# Side-chain changes in a minibinder against a glyoxalase-like domain-containing protein

A histidine in one loop of the target, a glyoxalase-like domain-containing protein, was surrounded by side chains from two helices of a 65-residue minibinder. All structures and binding effects described here were computed, not measured, and reflect a prediction model's assessment of the interface.

Target sequence: MHRSRVSTVLIDVPREQASRSAQFWAGALGVRADSPPGEPQYVTLHGALPGLVTAVQALEEGEARYHLDIETDDVDAEVERLVGLGAVEESSWQGCRTLRVPGGQLVCVIPLHSDPDEFAARATSWP

Starting binder sequence: MSLKEKLLEILRKYGMDDVSEAFMFYVHGAVFRPDGTPSRPLSEEEYQEILEAAREAAKEVKAEQ

Structure prediction before any mutation:
Amino acid sequence: MHRSRVSTVLIDVPREQASRSAQFWAGALGVRADSPPGEPQYVTLHGALPGLVTAVQALEEGEARYHLDIETDDVDAEVERLVGLGAVEESSWQGCRTLRVPGGQLVCVIPLHSDPDEFAARATSWP
Amino acid sequence: MSLKEKLLEILRKYGMDDVSEAFMFYVHGAVFRPDGTPSRPLSEEEYQEILEAAREAAKEVKAEQ
């Protein structure tokens, strides 16, 4: 038995367009955008989607896309579950297990990183 | 500056009170080099240290509210 939830919505864009994209989404969604000091490879969109981290993320390669992170207390079990539903694991990079799902979208399976009470309140338990 | 103090700075400066948001903001900021080169993987130990610091900092900020 393990638990998981969608924790993060990523707006992935080519690195050279990250600043413009972040400005668009901050304006379009009416939210504050902030990045760590330096180039804005990661820009958080505060409160854009309740209960979720929402961010613009710069891609080093590939085309603009969206992906979701799935937060779980058992990464191996959650990857196995999603593969059983038809996902295919494509990469494991920087601790993120990246799967391609039916339909062609990407999801990243990532270890716990939220408040334990918030995770418990929002997660689904799997047998 | 301790890891918890760095996370407190993020939470206060950027108006964050969510553990997950602060964690992700710190990880992305800390893993890029000043020259913009790609990050390195976090070990499980580093991951847990950052997470615990974010949890403690968020608890402190919420207690101030």

This histidine, His113, was contacted by binder Ser20, Phe23 and Met24 in helix 2 and by Tyr47 and Leu51 in helix 3. Helix 2 also met the target's Asp34 to Pro36 loop and nearby Thr44. Each design changed the baseline, meaning the best binder up to that point.

## The His113 loop and the Thr44 surface

With serine 20 changed to alanine, recognition of the target was predicted to deteriorate. The serine had hydrogen-bonded to target His113 and rested against both it and Ser114. Alanine lacks the hydroxyl for that bond, which may have mattered in this baseline, although the variant could not be placed reliably enough to confirm it.

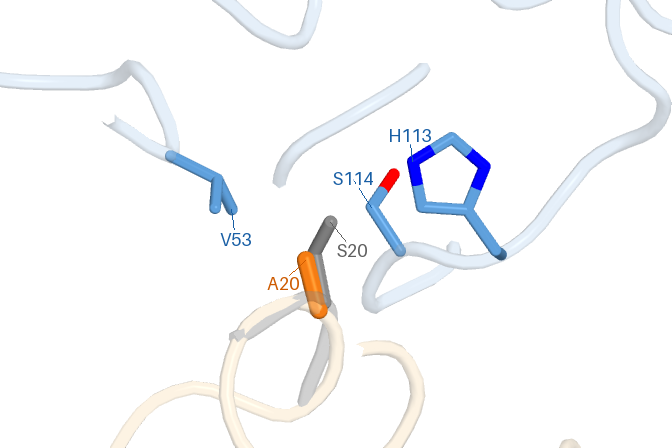
Serine 20 to alanine overlaid on the earlier pose, with the old side chain gray, the new one orange and target Val53, His113 and Ser114 blue. Throughout, dashed lines are the polar contacts of just the one model drawn; a bond that most other predictions lack is treated as absent in the text.

For glutamate 21 to glutamine, the computed call was binding greatly weakened relative to the baseline. This helix 2 glutamate had formed hydrogen bonds with target Thr44 and His46, and the variant gave no dependable binding geometry. Glutamine is similar in size but neutral, with a donor replacing one acceptor oxygen, so the site appeared to prefer a carboxylate.

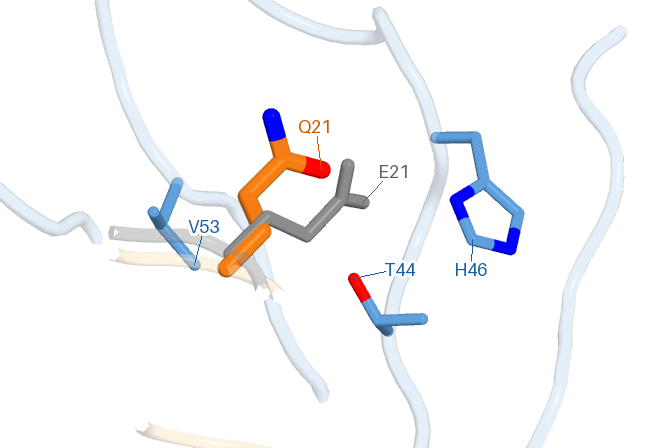
Glutamate 21 to glutamine overlaid on the earlier pose, beside target Thr44, His46 and Val53.

Once tyrosine 47 to tryptophan and valine 61 to isoleucine were combined in helix 3, binding was expected to decrease sharply. The tyrosine had hydrogen-bonded to the backbone of target Pro111 and lain against Pro111 and His113, whereas the valine had no consistent contact. Trading the phenol for a larger indole was a plausible cause, but the new complex was uncertain and neither change was tested alone.

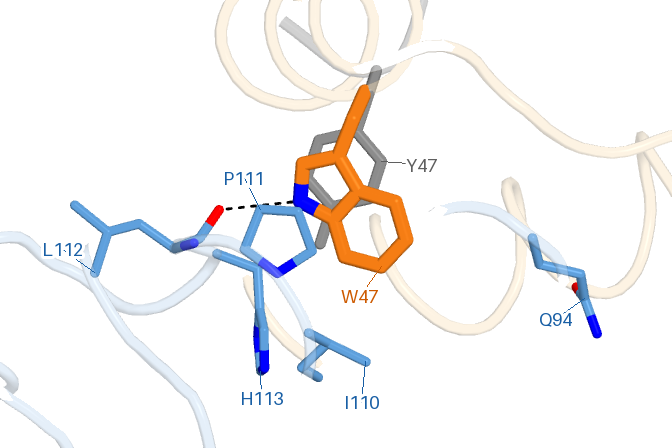
Tyrosine 47 to tryptophan, with target Gln94 and Ile110 through His113.

The design carrying methionine 24 to tyrosine and proline 38 to tyrosine had an estimated affinity far below the baseline's. The methionine had touched target His113, while the proline sat in a binder loop without a steady partner. No reliable pose emerged. A rigid ring might have crowded the histidine, or removing proline might have loosened the loop.

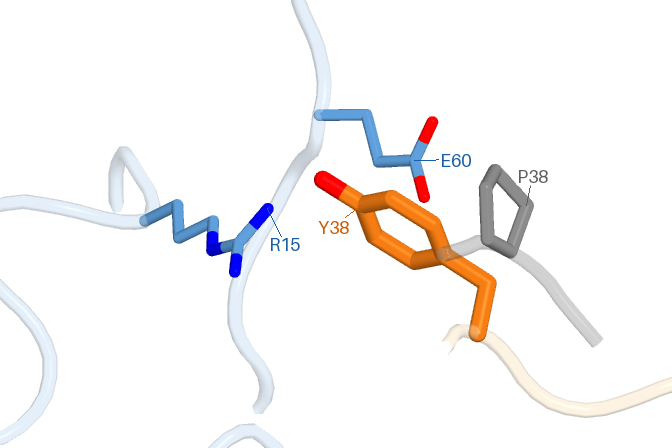
Proline 38 to tyrosine overlaid on the earlier pose, with target Arg15 and Glu60.

## The Asp34 to Pro36 loop

With tyrosine 14 changed to glutamate and glutamate 21 to methionine, recognition was predicted to worsen. Binder Tyr14, in helix 1, had made a backbone hydrogen bond to target Arg32 and leaned on Asp34. The variant's placement was unresolved. Methionine could not replace the hydrogen bonds to target Thr44 and His46, and an acid near Asp34 might have been repelled, so either change could have contributed.

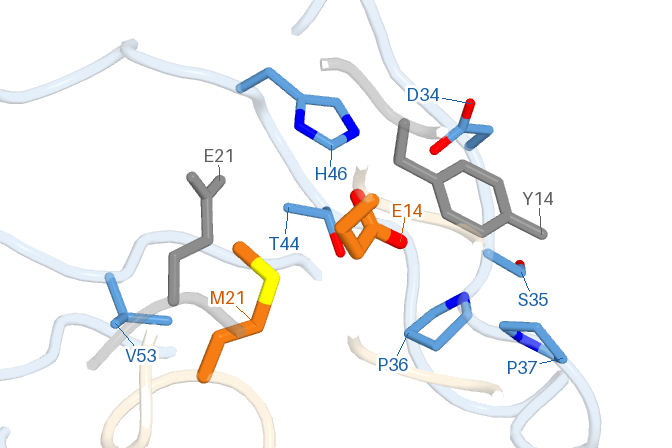
Tyrosine 14 to glutamate and glutamate 21 to methionine, with target Asp34 through Pro37, Thr44 and His46.

For phenylalanine 25 to leucine with phenylalanine 32 to tyrosine, the prediction was much weaker binding. Binder Phe25, in helix 2, had covered target Asp34, Ser35, Pro36 and Thr44, while the binder's loop residue Phe32 only grazed target Gln41. Loss of the broad aromatic face at position 25 seemed the likelier cause, though the changes were not separated and no trustworthy complex was obtained.

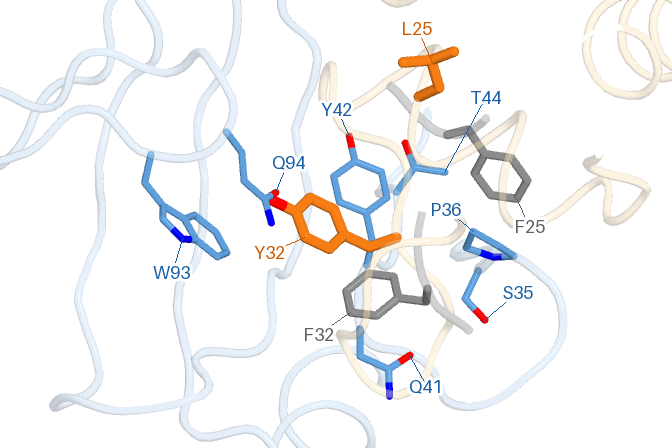
Phenylalanine 25 to leucine and phenylalanine 32 to tyrosine overlaid on the earlier pose, with target residues including Ser35, Pro36, Gln41 and Thr44.

## The His113 to Glu118 segment

Once proline 41 to leucine and leucine 51 to aspartate were introduced, binding was expected to fall far below the baseline. The proline, in a binder loop, had contacted target Gln94, and the leucine had lain against target His113. The new arrangement was uncertain. Burying a charge in place of a hydrophobic group is usually costly, but altered loop geometry could also have played a part.

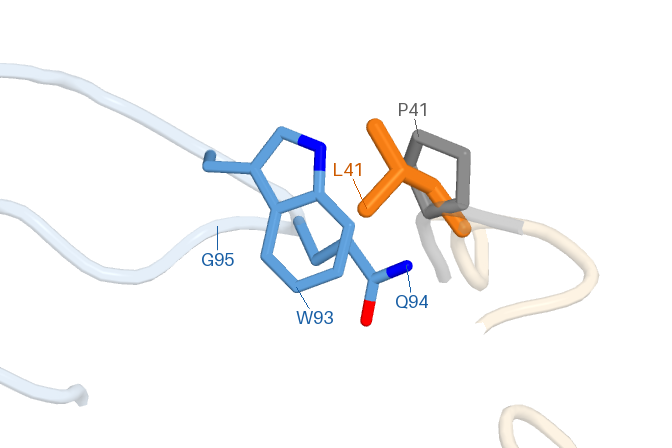
Proline 41 to leucine overlaid on the earlier pose, with target Trp93, Gln94 and Gly95.

The design combining methionine 24 to glutamine and arginine 55 to tyrosine had a much lower estimated affinity. The methionine had met target His113, and the arginine had reached from helix 3 to target Pro116. The model could not settle on a pose. A polar amide may have suited the histidine poorly, or the tyrosine may have fitted less well than a flexible arginine. The starting sequence remained the baseline.

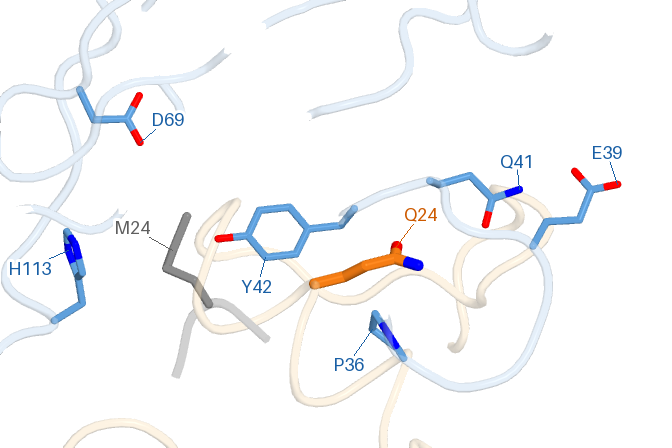
Methionine 24 to glutamine overlaid on the earlier pose, with target residues including Tyr42, Asp69 and His113.

With lysine 62 changed to arginine, recognition was predicted to improve. The lysine, near the end of helix 3, had only brushed target Asp115, whereas arginine formed a salt bridge with target Glu118. Its longer reach and broad guanidinium group probably favored this pairing. Elsewhere, binder Phe32 replaced Pro41 against target Gln94. This design became the baseline.

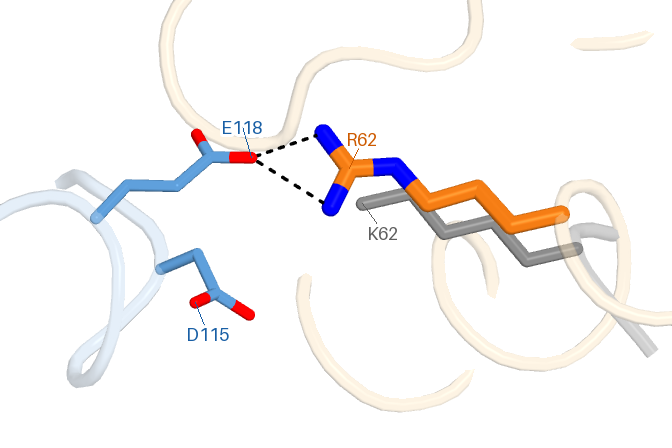
Lysine 62 to arginine, with target Asp115 and Glu118.

For leucine 11 to methionine with leucine 51 to valine, the computed call was improved binding. Position 11, in helix 1, had no persistent target contact before or after, and valine kept the contact with target His113. Binder His28 gained a backbone hydrogen bond to target Gln41, and binder Tyr47 renewed its packing against His113. Binder Ser20 lost a bond to the His113 backbone, and binder Phe32 left target Gln94. The smaller valine may have let the helices settle differently, but neither change could be credited alone. Both were carried forward.

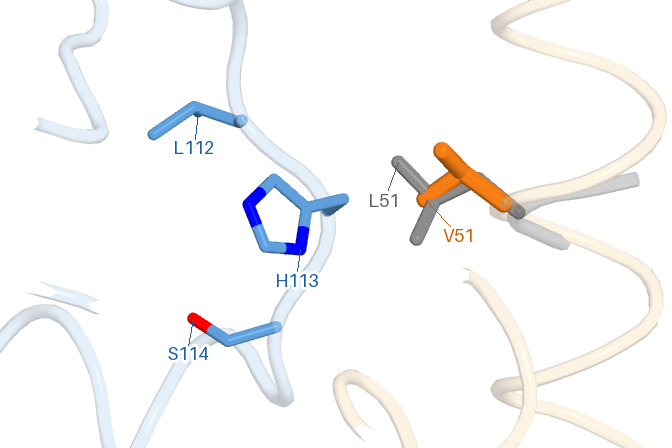
Leucine 51 to valine, with target Leu112, His113 and Ser114.

## The binder's long loop and first helix

Once phenylalanine 32 was changed to methionine, binding was expected to stay about level with the baseline. In place of a glancing contact with target Gln41, methionine lay against target Gln57 and Leu59, and its backbone hydrogen-bonded to those of Ala58 and Glu60. Binder Ser20 also recovered its bond to the target His113 backbone. The added contacts brought no clear predicted benefit, and the change was not kept.

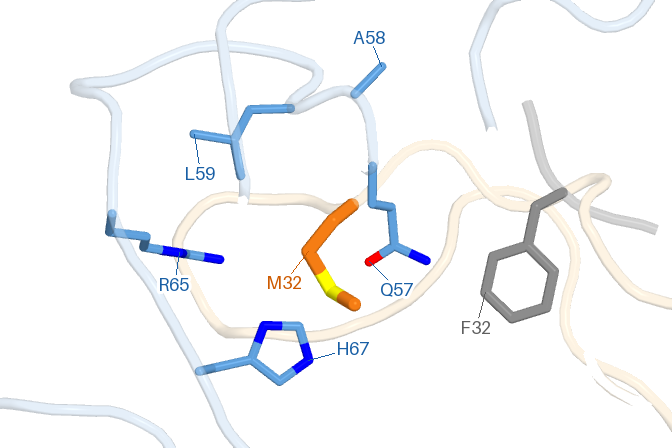
Phenylalanine 32 to methionine, with the old binder overlaid on the new pose near target Gln57, Ala58 and Leu59.

The lysine 6 to glutamate design had an estimated affinity close to the baseline's. Neither side chain at this helix 1 position made lasting contact with the target, which probably explained why reversing the charge mattered little. Lysine was retained.

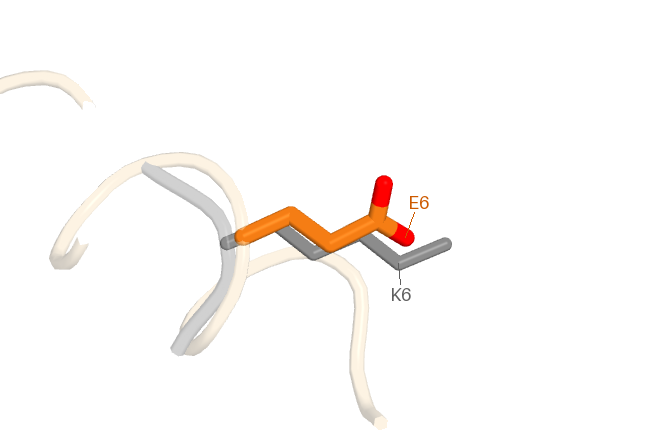
Lysine 6 to glutamate, with no target residue near enough to be drawn.

## Helix 2 and the loop preceding it

With phenylalanine 25 changed to tyrosine, recognition was predicted to deteriorate severely. Tyrosine hydrogen-bonded to the backbone of target Ser35 and still touched Ser35 and Pro36, but the packing against Asp34 and Thr44 disappeared. Binder His28 also lost its bond to target Gln41. The hydroxyl seemed to displace the ring, at a cost that new contacts from binder Ser20 and Phe32 did not offset.

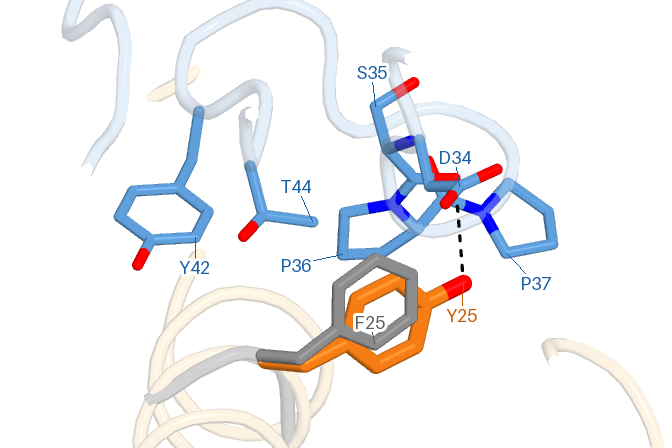
Phenylalanine 25 to tyrosine, with target Asp34 through Pro37, Tyr42 and Thr44.

For valine 19 to proline with serine 20 to alanine, the prediction was essentially unchanged binding. At the start of helix 2, proline kept valine's contact with target Asp115 but not Ser114. Alanine stayed against Ser114 and lost the hydrogen bond to target His113, which binder Tyr47 now bonded instead. That exchange, the proline or the altered baseline might explain why alanine was tolerated here but not earlier. The pair was not adopted.

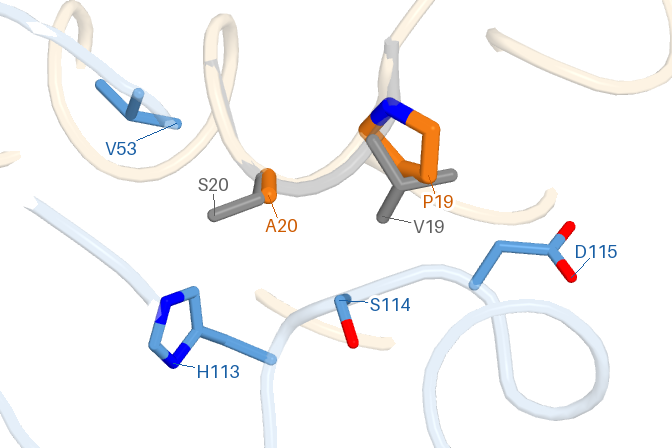
Valine 19 to proline and serine 20 to alanine, with target Val53 and His113 through Asp115.

## The surroundings of target Glu118

Once aspartate 18 was changed to phenylalanine, binding was expected to drop steeply. The aspartate had sat near the like charge of target Glu118, while phenylalanine rested against target Gly51 and Glu118. These seemingly better contacts did not explain the result. Aspartate often caps the start of a helix, so it may have been stabilizing helix 2.

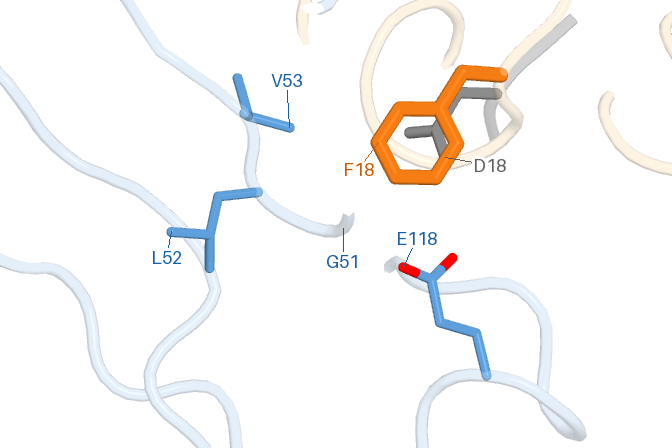
Aspartate 18 to phenylalanine, with target Gly51, Leu52, Val53 and Glu118.

The arginine 62 to tryptophan design had an estimated affinity far lower than the baseline's. A neutral indole could not preserve the salt bridge to target Glu118, and the binder was no longer placed with confidence. This supported a preference for a flexible, positive side chain here.

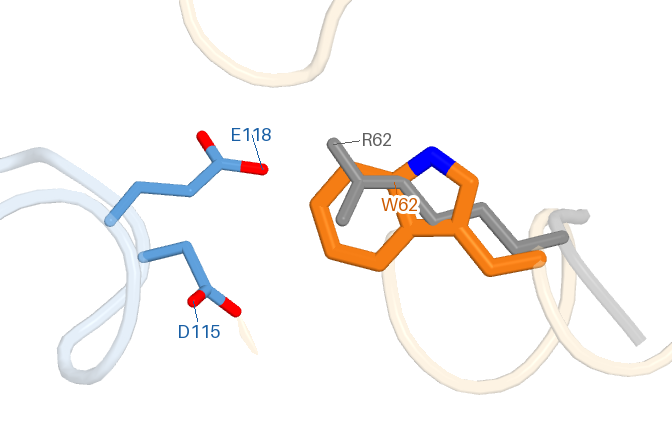
Arginine 62 to tryptophan overlaid on the earlier pose, with target Asp115 and Glu118.

With proline 34 changed to threonine and arginine 62 to phenylalanine, recognition was predicted to worsen greatly. The proline, in the binder's long loop, had contacted target Glu39, and the arginine had paired with target Glu118. No dependable pose resulted. Loss of the salt bridge was consistent with the tryptophan result, although the loop change may have added to the damage.

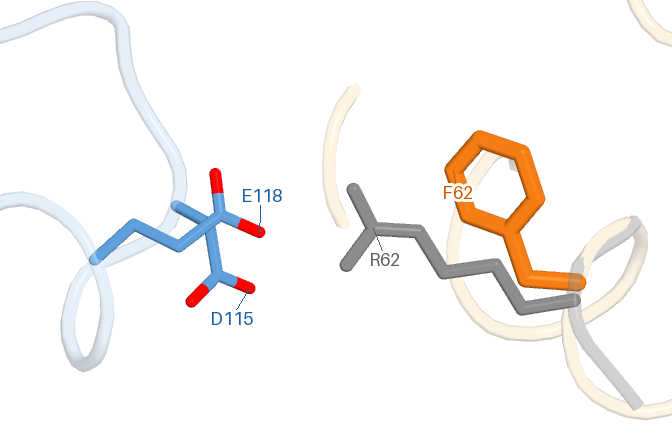
Arginine 62 to phenylalanine overlaid on the earlier pose, with target Asp115 and Glu118.

## The whole interface

The best design combined leucine 11 to methionine, leucine 51 to valine and lysine 62 to arginine. Its predicted binding was far better than that of the starting binder, and its interface was modelled with confidence.

Final binder sequence: MSLKEKLLEIMRKYGMDDVSEAFMFYVHGAVFRPDGTPSRPLSEEEYQEIVEAAREAAKEVRAEQ

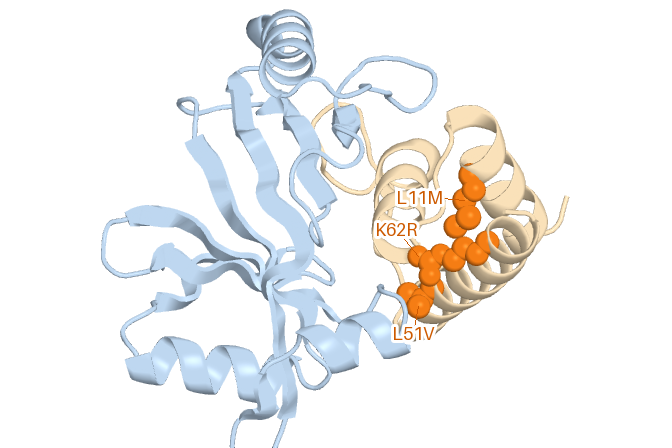
The final complex, with the target pale blue, the binder pale orange and the side chains that differ from the start as orange spheres.

The predictions favored a binder that engaged three areas of the target. At target Glu118, they favored arginine at binder position 62 over lysine, and strongly over aromatic residues. Across the target's Asp34 to Pro36 loop, Thr44 and His46, they favored phenylalanine at binder position 25 and a glutamate carboxylate at 21. Around target His113, the preferred binder offered Phe23, Tyr47 and a compact hydrophobic residue at 51, although Phe23 was never varied and the other two were varied only alongside other changes. The value of the hydroxyl at binder position 20 appeared to depend on context.

The predictions argued against even conservative changes at binder positions 21 and 25, and against replacing binder Asp18 with a bulky hydrophobic residue despite its acidic neighbor on the target. They favored preserving the existing fit, since extra contacts alone did not reliably improve modelled binding.